Sequence edits to a minibinder against a Prevotella bivia DUF4878 protein

The starting design is a 77-residue minibinder that rests mainly its first and fourth helices against the target, a DUF4878 domain-containing protein from Prevotella bivia. All structures and binding outcomes here are computer predictions, not measurements.

Target sequence: MLQQHKWQYLAAIALTALFMACGSKKGEEAKDGFFAAKAAKAYYEQLVKGKFDAFINGEVRSQRLPQTYKDQLAINLQKFTEARTKDHAKVDSITIVNATFSVKDSTARAYLMLHYADTTQEQIVVPMEKYHGKWLMR

Starting design: SLERARETLEVAARDPRYREDAERGLEYADRFRRARDEARRTGSPEARLVARRAYNELLAYAMKHFPALFILLLGLL

Structure prediction before any mutation:
């Protein structure tokens, strides 16, 4: 009886501590790594779909660029994509292999797998940075 | 981004199937980085031409051997 109530009290304390830890640092780190990888995947899916302005706006360096400069980047992206399509299979899908998060500088690494129509695949690494509450590509 | 390209190649270099090609890609990336940094430091038209040539060589290598890397180099020039 006393041992059972003591265990329930200890369990409640442990759960509270776990909740605080999960809600503060460990849980936030896990969620942030996952969100960073989902963002990277979405940006590259937009690139594959030819949505070049959306991809460019996902770059941290483009956040202070004038629209006219971003328009030039989109033209270059279209040219590169067309050149690649002549010589290589299309990207069929993109999957998340892994994600890591660095709390020290609010950065992450998204490990993505590009799956090509010819059944080949390539892994890319996308370093990510949190910029004004959004995950952007470095 | 050059950082994306380098980190992608570093992962590929851990796989014996791709190690030789990835290490060569890293050599191209390092040549471009050094030439770019020199061009930024000096502002020299000649240094800018060297950097442009090194970028084009990296891009040609990537299109042939690492097509995903070709995508990662978008926006560098």
């Amino acid at each position: 009886m006393l041992q059972q109530h003591k265990w329930q009290y200890l369990a409640a304390i442990a759960l509270t501590a776990l909740f605080m830890a999960c809600g503060s640092k460990k849980g936030e780190e896990a969620k942030d790594g996952f969100f960073a990888a989902k963002a990277a995947k979405a940006y590259y899916e937009q690139l594959v779909k030819g949505k070049f302005d959306a991809f460019i706006n996902g770059e941290v360096r483009s956040q202070r660029l004038p629209q006219t400069y971003k328009d030039q980047l989109a033209i270059n992206l279209q040219k590169f994509t067309e050149a690649r399509t002549k010589d290589h299979a299309k990207v069929d899908s993109i999957t998340i292999v892994n994600a890591t998060f660095s709390v020290k500088d609010s950065t992450a690494r998204a490990y993505l797998m590009l799956h090509y129509a010819d059944t080949t695949q390539e892994q890319i690494v996308v370093p990510m940075e949190k910029y004004h509450g959004k995950w952007l590509m470095r | 981004s050059l950082e994306r390209a380098r980190e992608t190649l570093e992962v590929a270099a851990r796989d014996p199937r791709y190690r030789e090609d990835a290490e060569r890609g890293l050599e191209y990336a390092d040549r471009f980085r050094r030439a770019r940094d020199e061009a930024r430091r000096t502002g020299s038209p000649e240094a800018r031409l060297v950097a442009r040539r090194a970028y084009n060589e990296l891009l040609a290598y990537a299109m042939k051997h690492f097509p995903a890397l070709f995508i990662l180099l978008l926006g560098l020039l």

On binder helix 1, R4 hydrogen-bonds to target Y44 and the R138 backbone, forms a salt bridge with target E59, and lies against target V126, P127 and M137. Binder E7 pairs with target R109, and binder T8 hydrogen-bonds to the backbone of target V125. On helix 4, the backbone of binder A68 bonds to target Y116 and E122, while binder F70, I71 and L72, with the loop residue L74, cover target Y44, L77, F80, R84 and I124. Every edit is to the binder, and each candidate is compared with the parent sequence, meaning the best design up to that point.

The E3D variant's predicted affinity sinks below that of the parent sequence. Binder E3 rests against target P127. Aspartate keeps the charge but is one methylene shorter, so lost reach is a possible cause, although the modelled complex is too uncertain to show it.

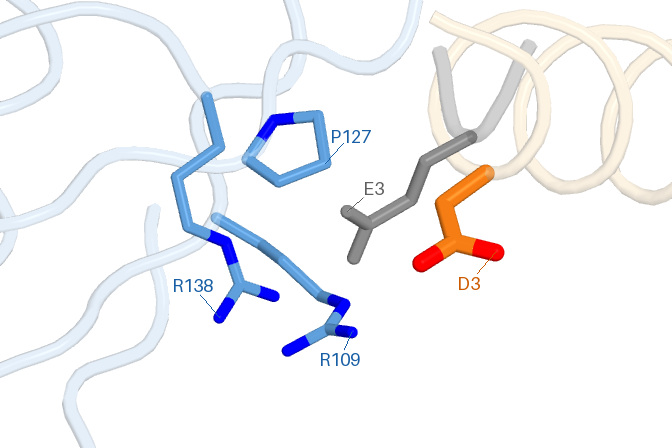
E3D is shown with the old side chain in gray, the new one in orange, and target R109, P127 and R138 in blue. Throughout, dashed lines are the polar contacts of just the one model drawn; the text goes by what most predictions agree on, which may be fewer bonds.

The E3W variant is expected to lose much of its affinity for the target. A bulky, neutral indole replaces the glutamate beside target P127, and the candidate cannot be placed reliably. Together with E3D, this suggests that the site suits a long, flexible acidic side chain.

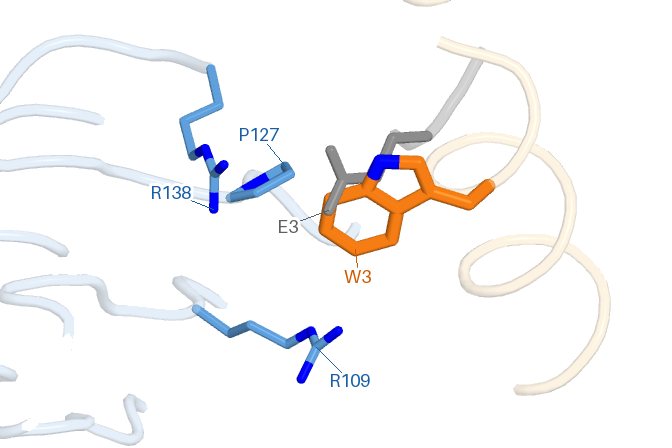
E3W is shown beside target R109, P127 and R138.

With E3D+R4T+A68R, computed binding comes out far weaker than for the parent sequence. Threonine cannot reproduce the salt bridge from binder R4 to target E59, and arginine adds bulk where binder A68 approaches target Y116 and E122. No dependable structure emerges, and although E3D is unfavorable alone, the loss cannot be divided among the edits.

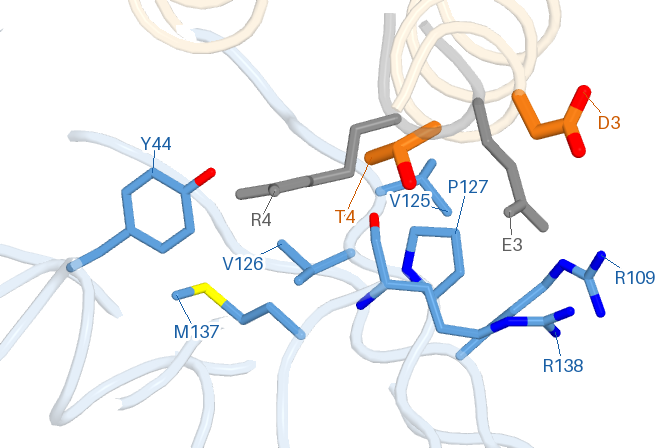
R4T and E3D are laid onto the parent's pose near target Y44, R109, P127 and R138.

The F70V variant's predicted affinity rises above that of the parent sequence. Valine touches target F80 and R84 just as phenylalanine does, and the neighboring binder I71 loses its contact with target R84. The contacts do not explain the gain, though a smaller nonpolar group may fit more easily against this target helix. F70V is carried forward.

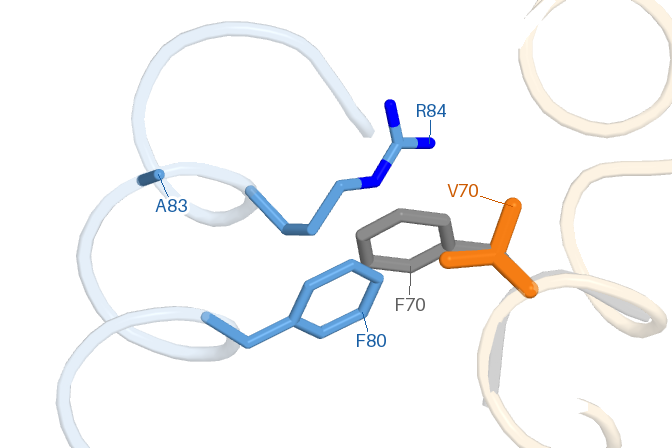
F70V is shown with target F80, A83 and R84.

The R4G variant is predicted to lose a great deal of affinity. Glycine removes the side chain that bonds to target Y44 and E59 and covers target V126, P127 and M137, and it also tends to loosen a helix. The binder's position becomes uncertain, suggesting that this parent sequence relies on the arginine to seat helix 1.

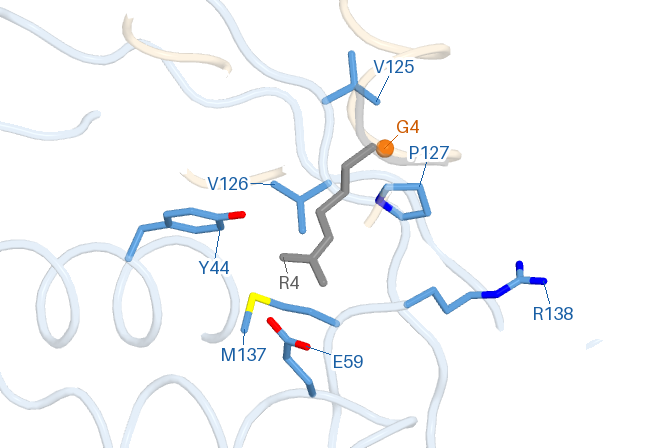
R4G is laid onto the parent's pose among target Y44, E59, V126, P127 and M137.

With R4H, modelled binding comes out far weaker than for the parent sequence. Histidine can hydrogen-bond, but it is shorter than arginine and mostly neutral, so it is unlikely to preserve the pairing with target E59. Its own contacts cannot be assigned with confidence.

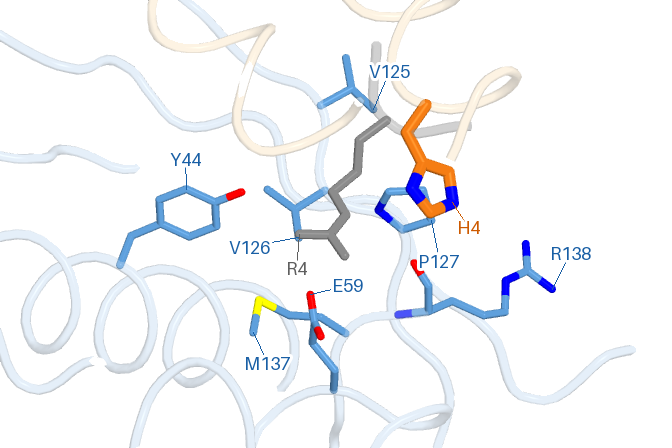
R4H is shown among target Y44, E59, P127 and M137.

The M63A variant's computed affinity climbs above that of the parent sequence. Binder M63, on helix 3, leans on target R84, whereas alanine only grazes target H88. Elsewhere, binder E7 gains contact with target P127 and binder P67 leaves target H88. Removing a long, flexible side chain may let the helices settle more comfortably. M63A joins F70V in the parent sequence.

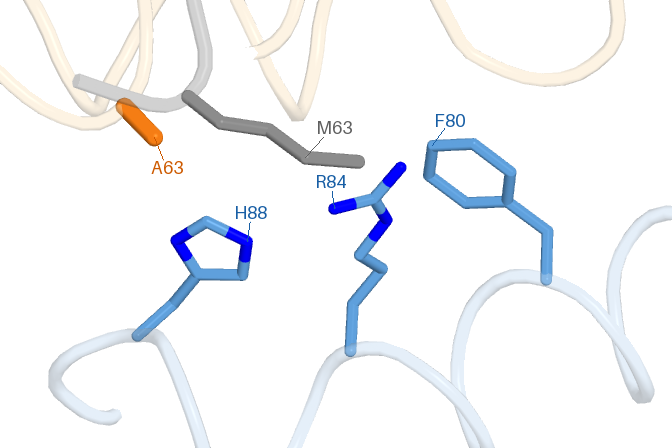
M63A is shown with target F80, R84 and H88.

The L74I variant is expected to keep about the affinity of the parent sequence. In the loop after helix 4, binder L74 touches target L47, L77 and F80, and isoleucine retains L77 and F80. This nonpolar patch appears to accept either isomer, and the parent sequence is unchanged.

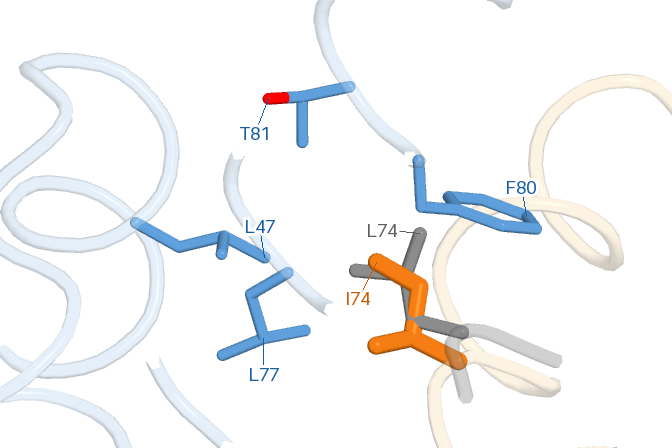
L74I is shown against target L47, L77, F80 and T81.

With L72K, predicted binding comes out far weaker than for the parent sequence. Binder L72 sits against target Y44 and I124, and the lysine candidate has no well-defined placement. The likely cost is that of stripping water from a charged group to set it on a largely nonpolar surface.

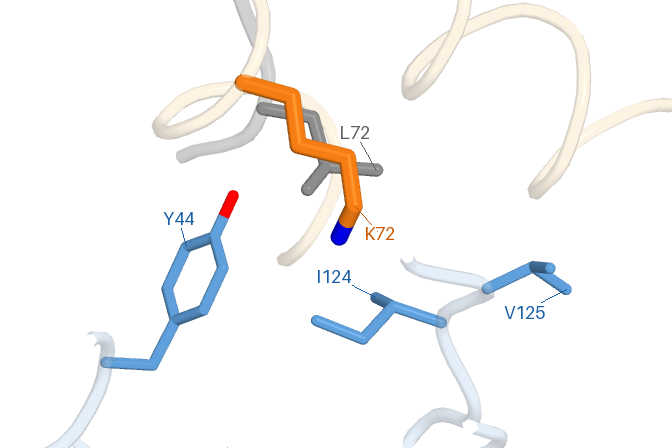
L72K is laid onto the parent's pose beside target Y44, I124 and V125.

The R4G variant, now made on the parent sequence carrying M63A, has a predicted affinity far below that parent's. The arginine's links to target Y44 and E59 are again removed, and the complex is again poorly defined. M63A evidently does not compensate.

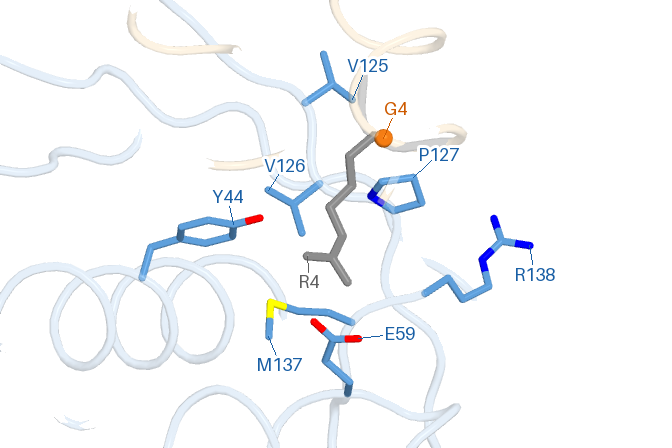
R4G is laid onto the pose of the M63A-containing parent near target Y44, E59, P127 and M137.

The E3Q+L59Y+A68S variant is predicted to lose affinity heavily. Binder Q3 stays on target P127 but lacks the salt bridge that E3 makes to target R138 in this parent. Binder Y59 touches target F80, as the leucine does. Binder S68 adds a side-chain hydrogen bond to target E122 but loses the backbone bond to target Y116. The backbone of binder G75 gains a bond to target R61, while binder E7, P67 and L74 lose contact with target P127, E122 and L47, respectively. The new bonds apparently fail to offset the losses, and no single edit can be blamed.

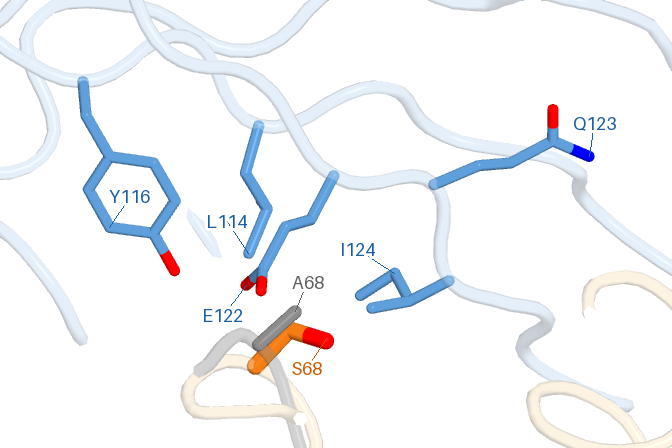
A68S is shown with target L114, Y116, E122 and I124.

With R4M+E7I+L74W, computed binding comes out far weaker than for the parent sequence. The helix 1 edits remove the charges that pair with target E59 and R109, and tryptophan brings a large ring to the patch of target L47, L77 and F80. Lost charge pairing or crowding could be responsible, but the structure is too uncertain to distinguish them.

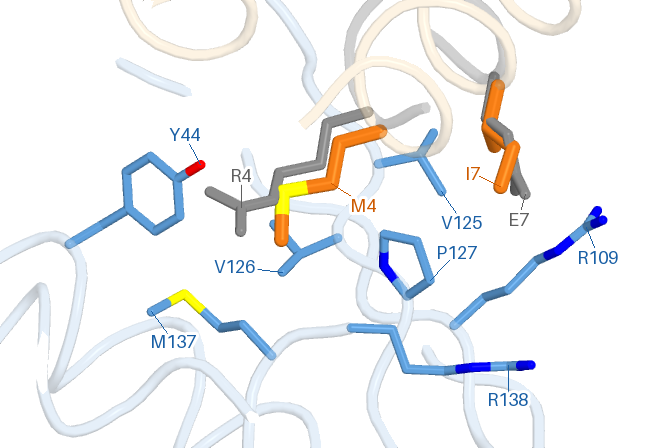
R4M and E7I are shown near target Y44, R109, V125 and P127.

The T8I+V11E+A68H variant's predicted affinity falls far below that of the parent sequence. Binder I8 lacks the hydroxyl that bonds to the backbone of target V125, binder E11 puts a charge where valine meets that same residue, and binder H68 may crowd target Y116 and E122. Each is a plausible cost, but none is tested alone and no reliable arrangement is found.

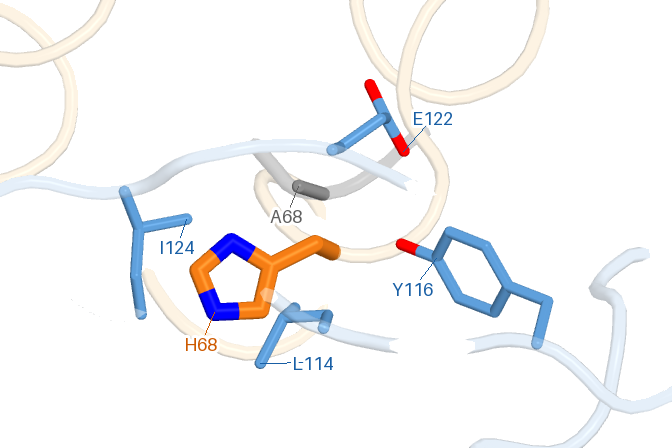
A68H is laid onto the parent's pose beside target L114, Y116, E122 and I124.

The R4P variant is expected to lose much of its affinity. The binder adopts a different pose, in which P4 touches target N76 and makes a backbone hydrogen bond to it, in place of the arginine's contacts around target Y44 and E59. Proline also lacks the amide hydrogen used in helical bonding and may distort the start of helix 1.

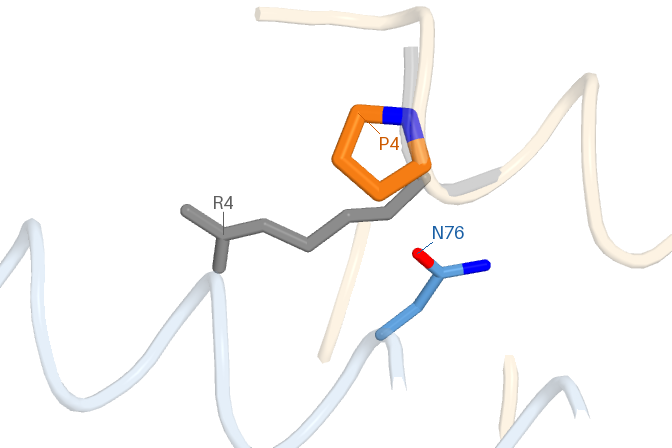
R4P is shown beside target N76, with the old binder laid onto the new pose.

With R4G+Y18K+L74I, predicted binding comes out far stronger than for the parent sequence. The pose shifts, and binder G4 only brushes target V125 and P127. Binder position 18, in a loop, makes no lasting target contact as tyrosine or lysine. Binder I74 keeps target L77, trades target L47 and F80 for N76, and gains a backbone hydrogen bond to target R61. Binder E3 gains a salt bridge with target R109, and binder V11 and I71 reach target Y111 and L47, respectively. Binder E7, L59 and P67 correspondingly release target P127, F80 and E122.

Alone, R4G is strongly unfavorable and L74I is neutral, while Y18K is never isolated, so the gain can be assigned only to the combination. One reading is that removing the arginine permits a new seating that pays off only with one or both of the other edits. All three are carried forward.

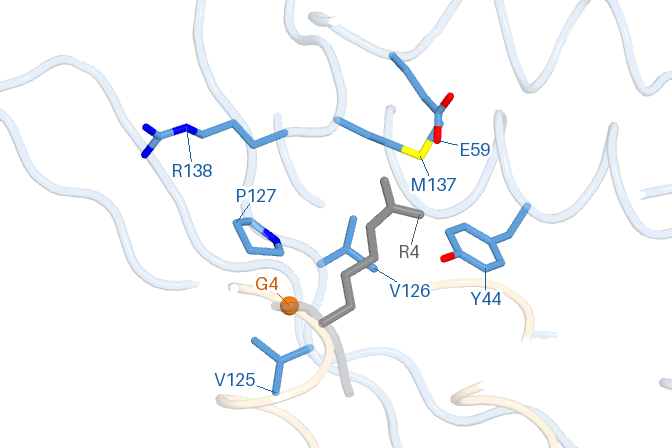
R4G is shown with target Y44, E59, V125 and P127.

The E23R variant's computed affinity stays about level with that of the parent sequence. Neither side chain at this position on binder helix 2 holds a contact with the target, which probably explains why reversing the charge matters little. The edit is not kept.

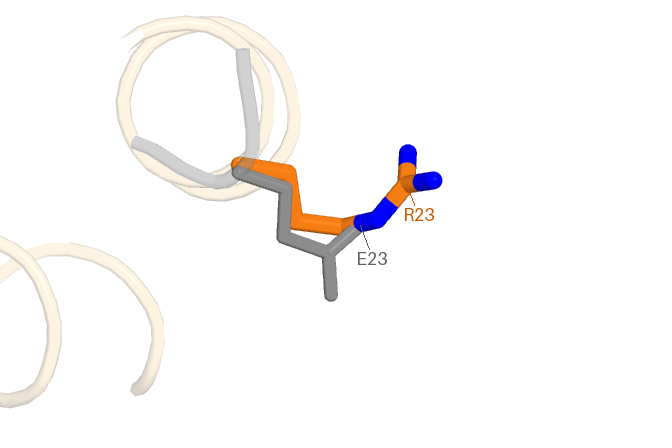
E23R is shown with no target residue close enough to be drawn.

The A63N+V70F+L77Y variant is predicted to lose affinity for the target. Binder N63 hydrogen-bonds to target H88, which alanine only grazes, and binder F70 lies on target R84, whereas valine lies on target F80. Binder position 77 has no steady contact either way. Binder P67 gains target H88, and the binder A68 backbone bonds to target Y116, but binder I71 leaves target L47, F55 and F80 for R84. That loss of nonpolar packing may outweigh the added hydrogen bonds. The result agrees with the earlier preference for V70 without isolating it.

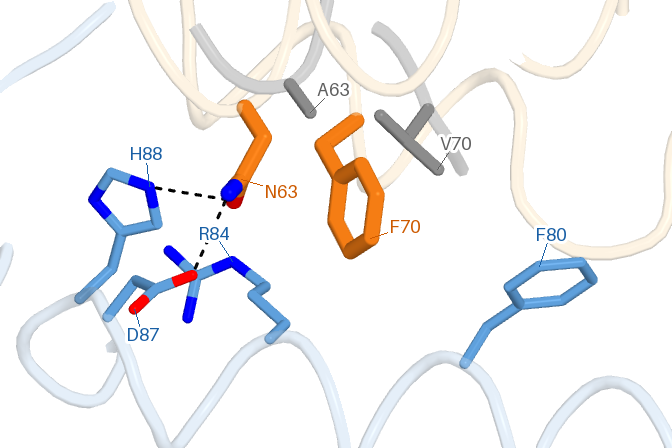
V70F and A63N are shown with target F80, R84, D87 and H88.

With L72I, modelled binding comes out weaker than for the parent sequence. Both isomers touch target I124, but binder I71 loses target L47 and F55, and binder I74 loses its backbone bond to target R61. New contacts from binder P67 to target E122 and binder I74 to target F80 apparently do not compensate. Branching closer to the backbone may nudge helix 4 out of its seat.

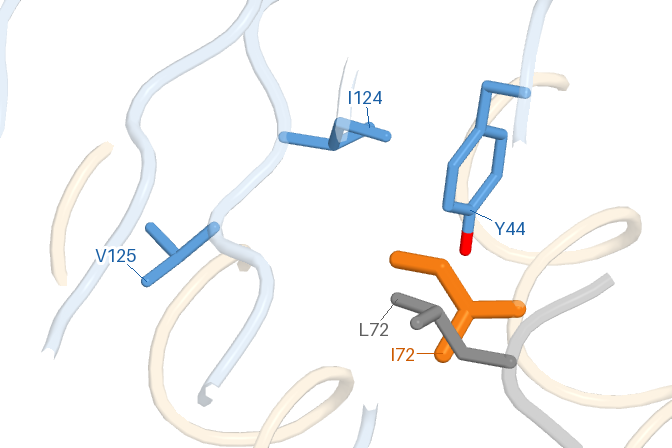
L72I is shown beside target Y44, I124 and V125.

The best design overall carries R4G+Y18K+M63A+F70V+L74I. It is predicted to bind far more strongly than the starting design, and its interface is modelled with confidence.

Final design: SLEGARETLEVAARDPRKREDAERGLEYADRFRRARDEARRTGSPEARLVARRAYNELLAYAAKHFPALVILLIGLL

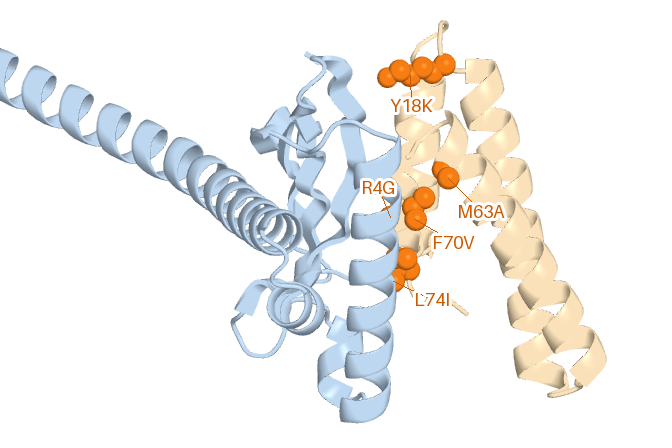
The final complex is shown with the target in pale blue, the binder in pale orange, and the side chains that differ from the start as orange spheres.

Against this target, the predictions favor a binder with acidic and hydrogen-bonding groups on helix 1 and a compact aliphatic face on helix 4. On helix 1, they favor glutamate at position 3 to pair with target R109 and R138. The best design also keeps binder E7 paired with target R109, binder T8 bonded to the target V125 backbone and binder V11 on target Y111, although these positions are edited only in combinations. Position 4 depends on context: arginine is favored in the original pose, and glycine only alongside Y18K and L74I in the shifted one.

Around helix 4, the predictions favor alanine at binder position 63 and, less certainly, at 68, whose backbone bonds to target E122. They favor binder V70 on target F80, binder I71 among target Y44, L47, F55 and F80, and binder L72 on target I124. An aliphatic residue at binder position 74 covers target L77, with the loop backbone bonding to target R61 and Y69. They disfavor a shortened or bulky aromatic side chain at binder position 3, a charge or β-branch at 72, the larger starting residues at 63 and 70, and added hydrogen bonds that come at the expense of nonpolar packing.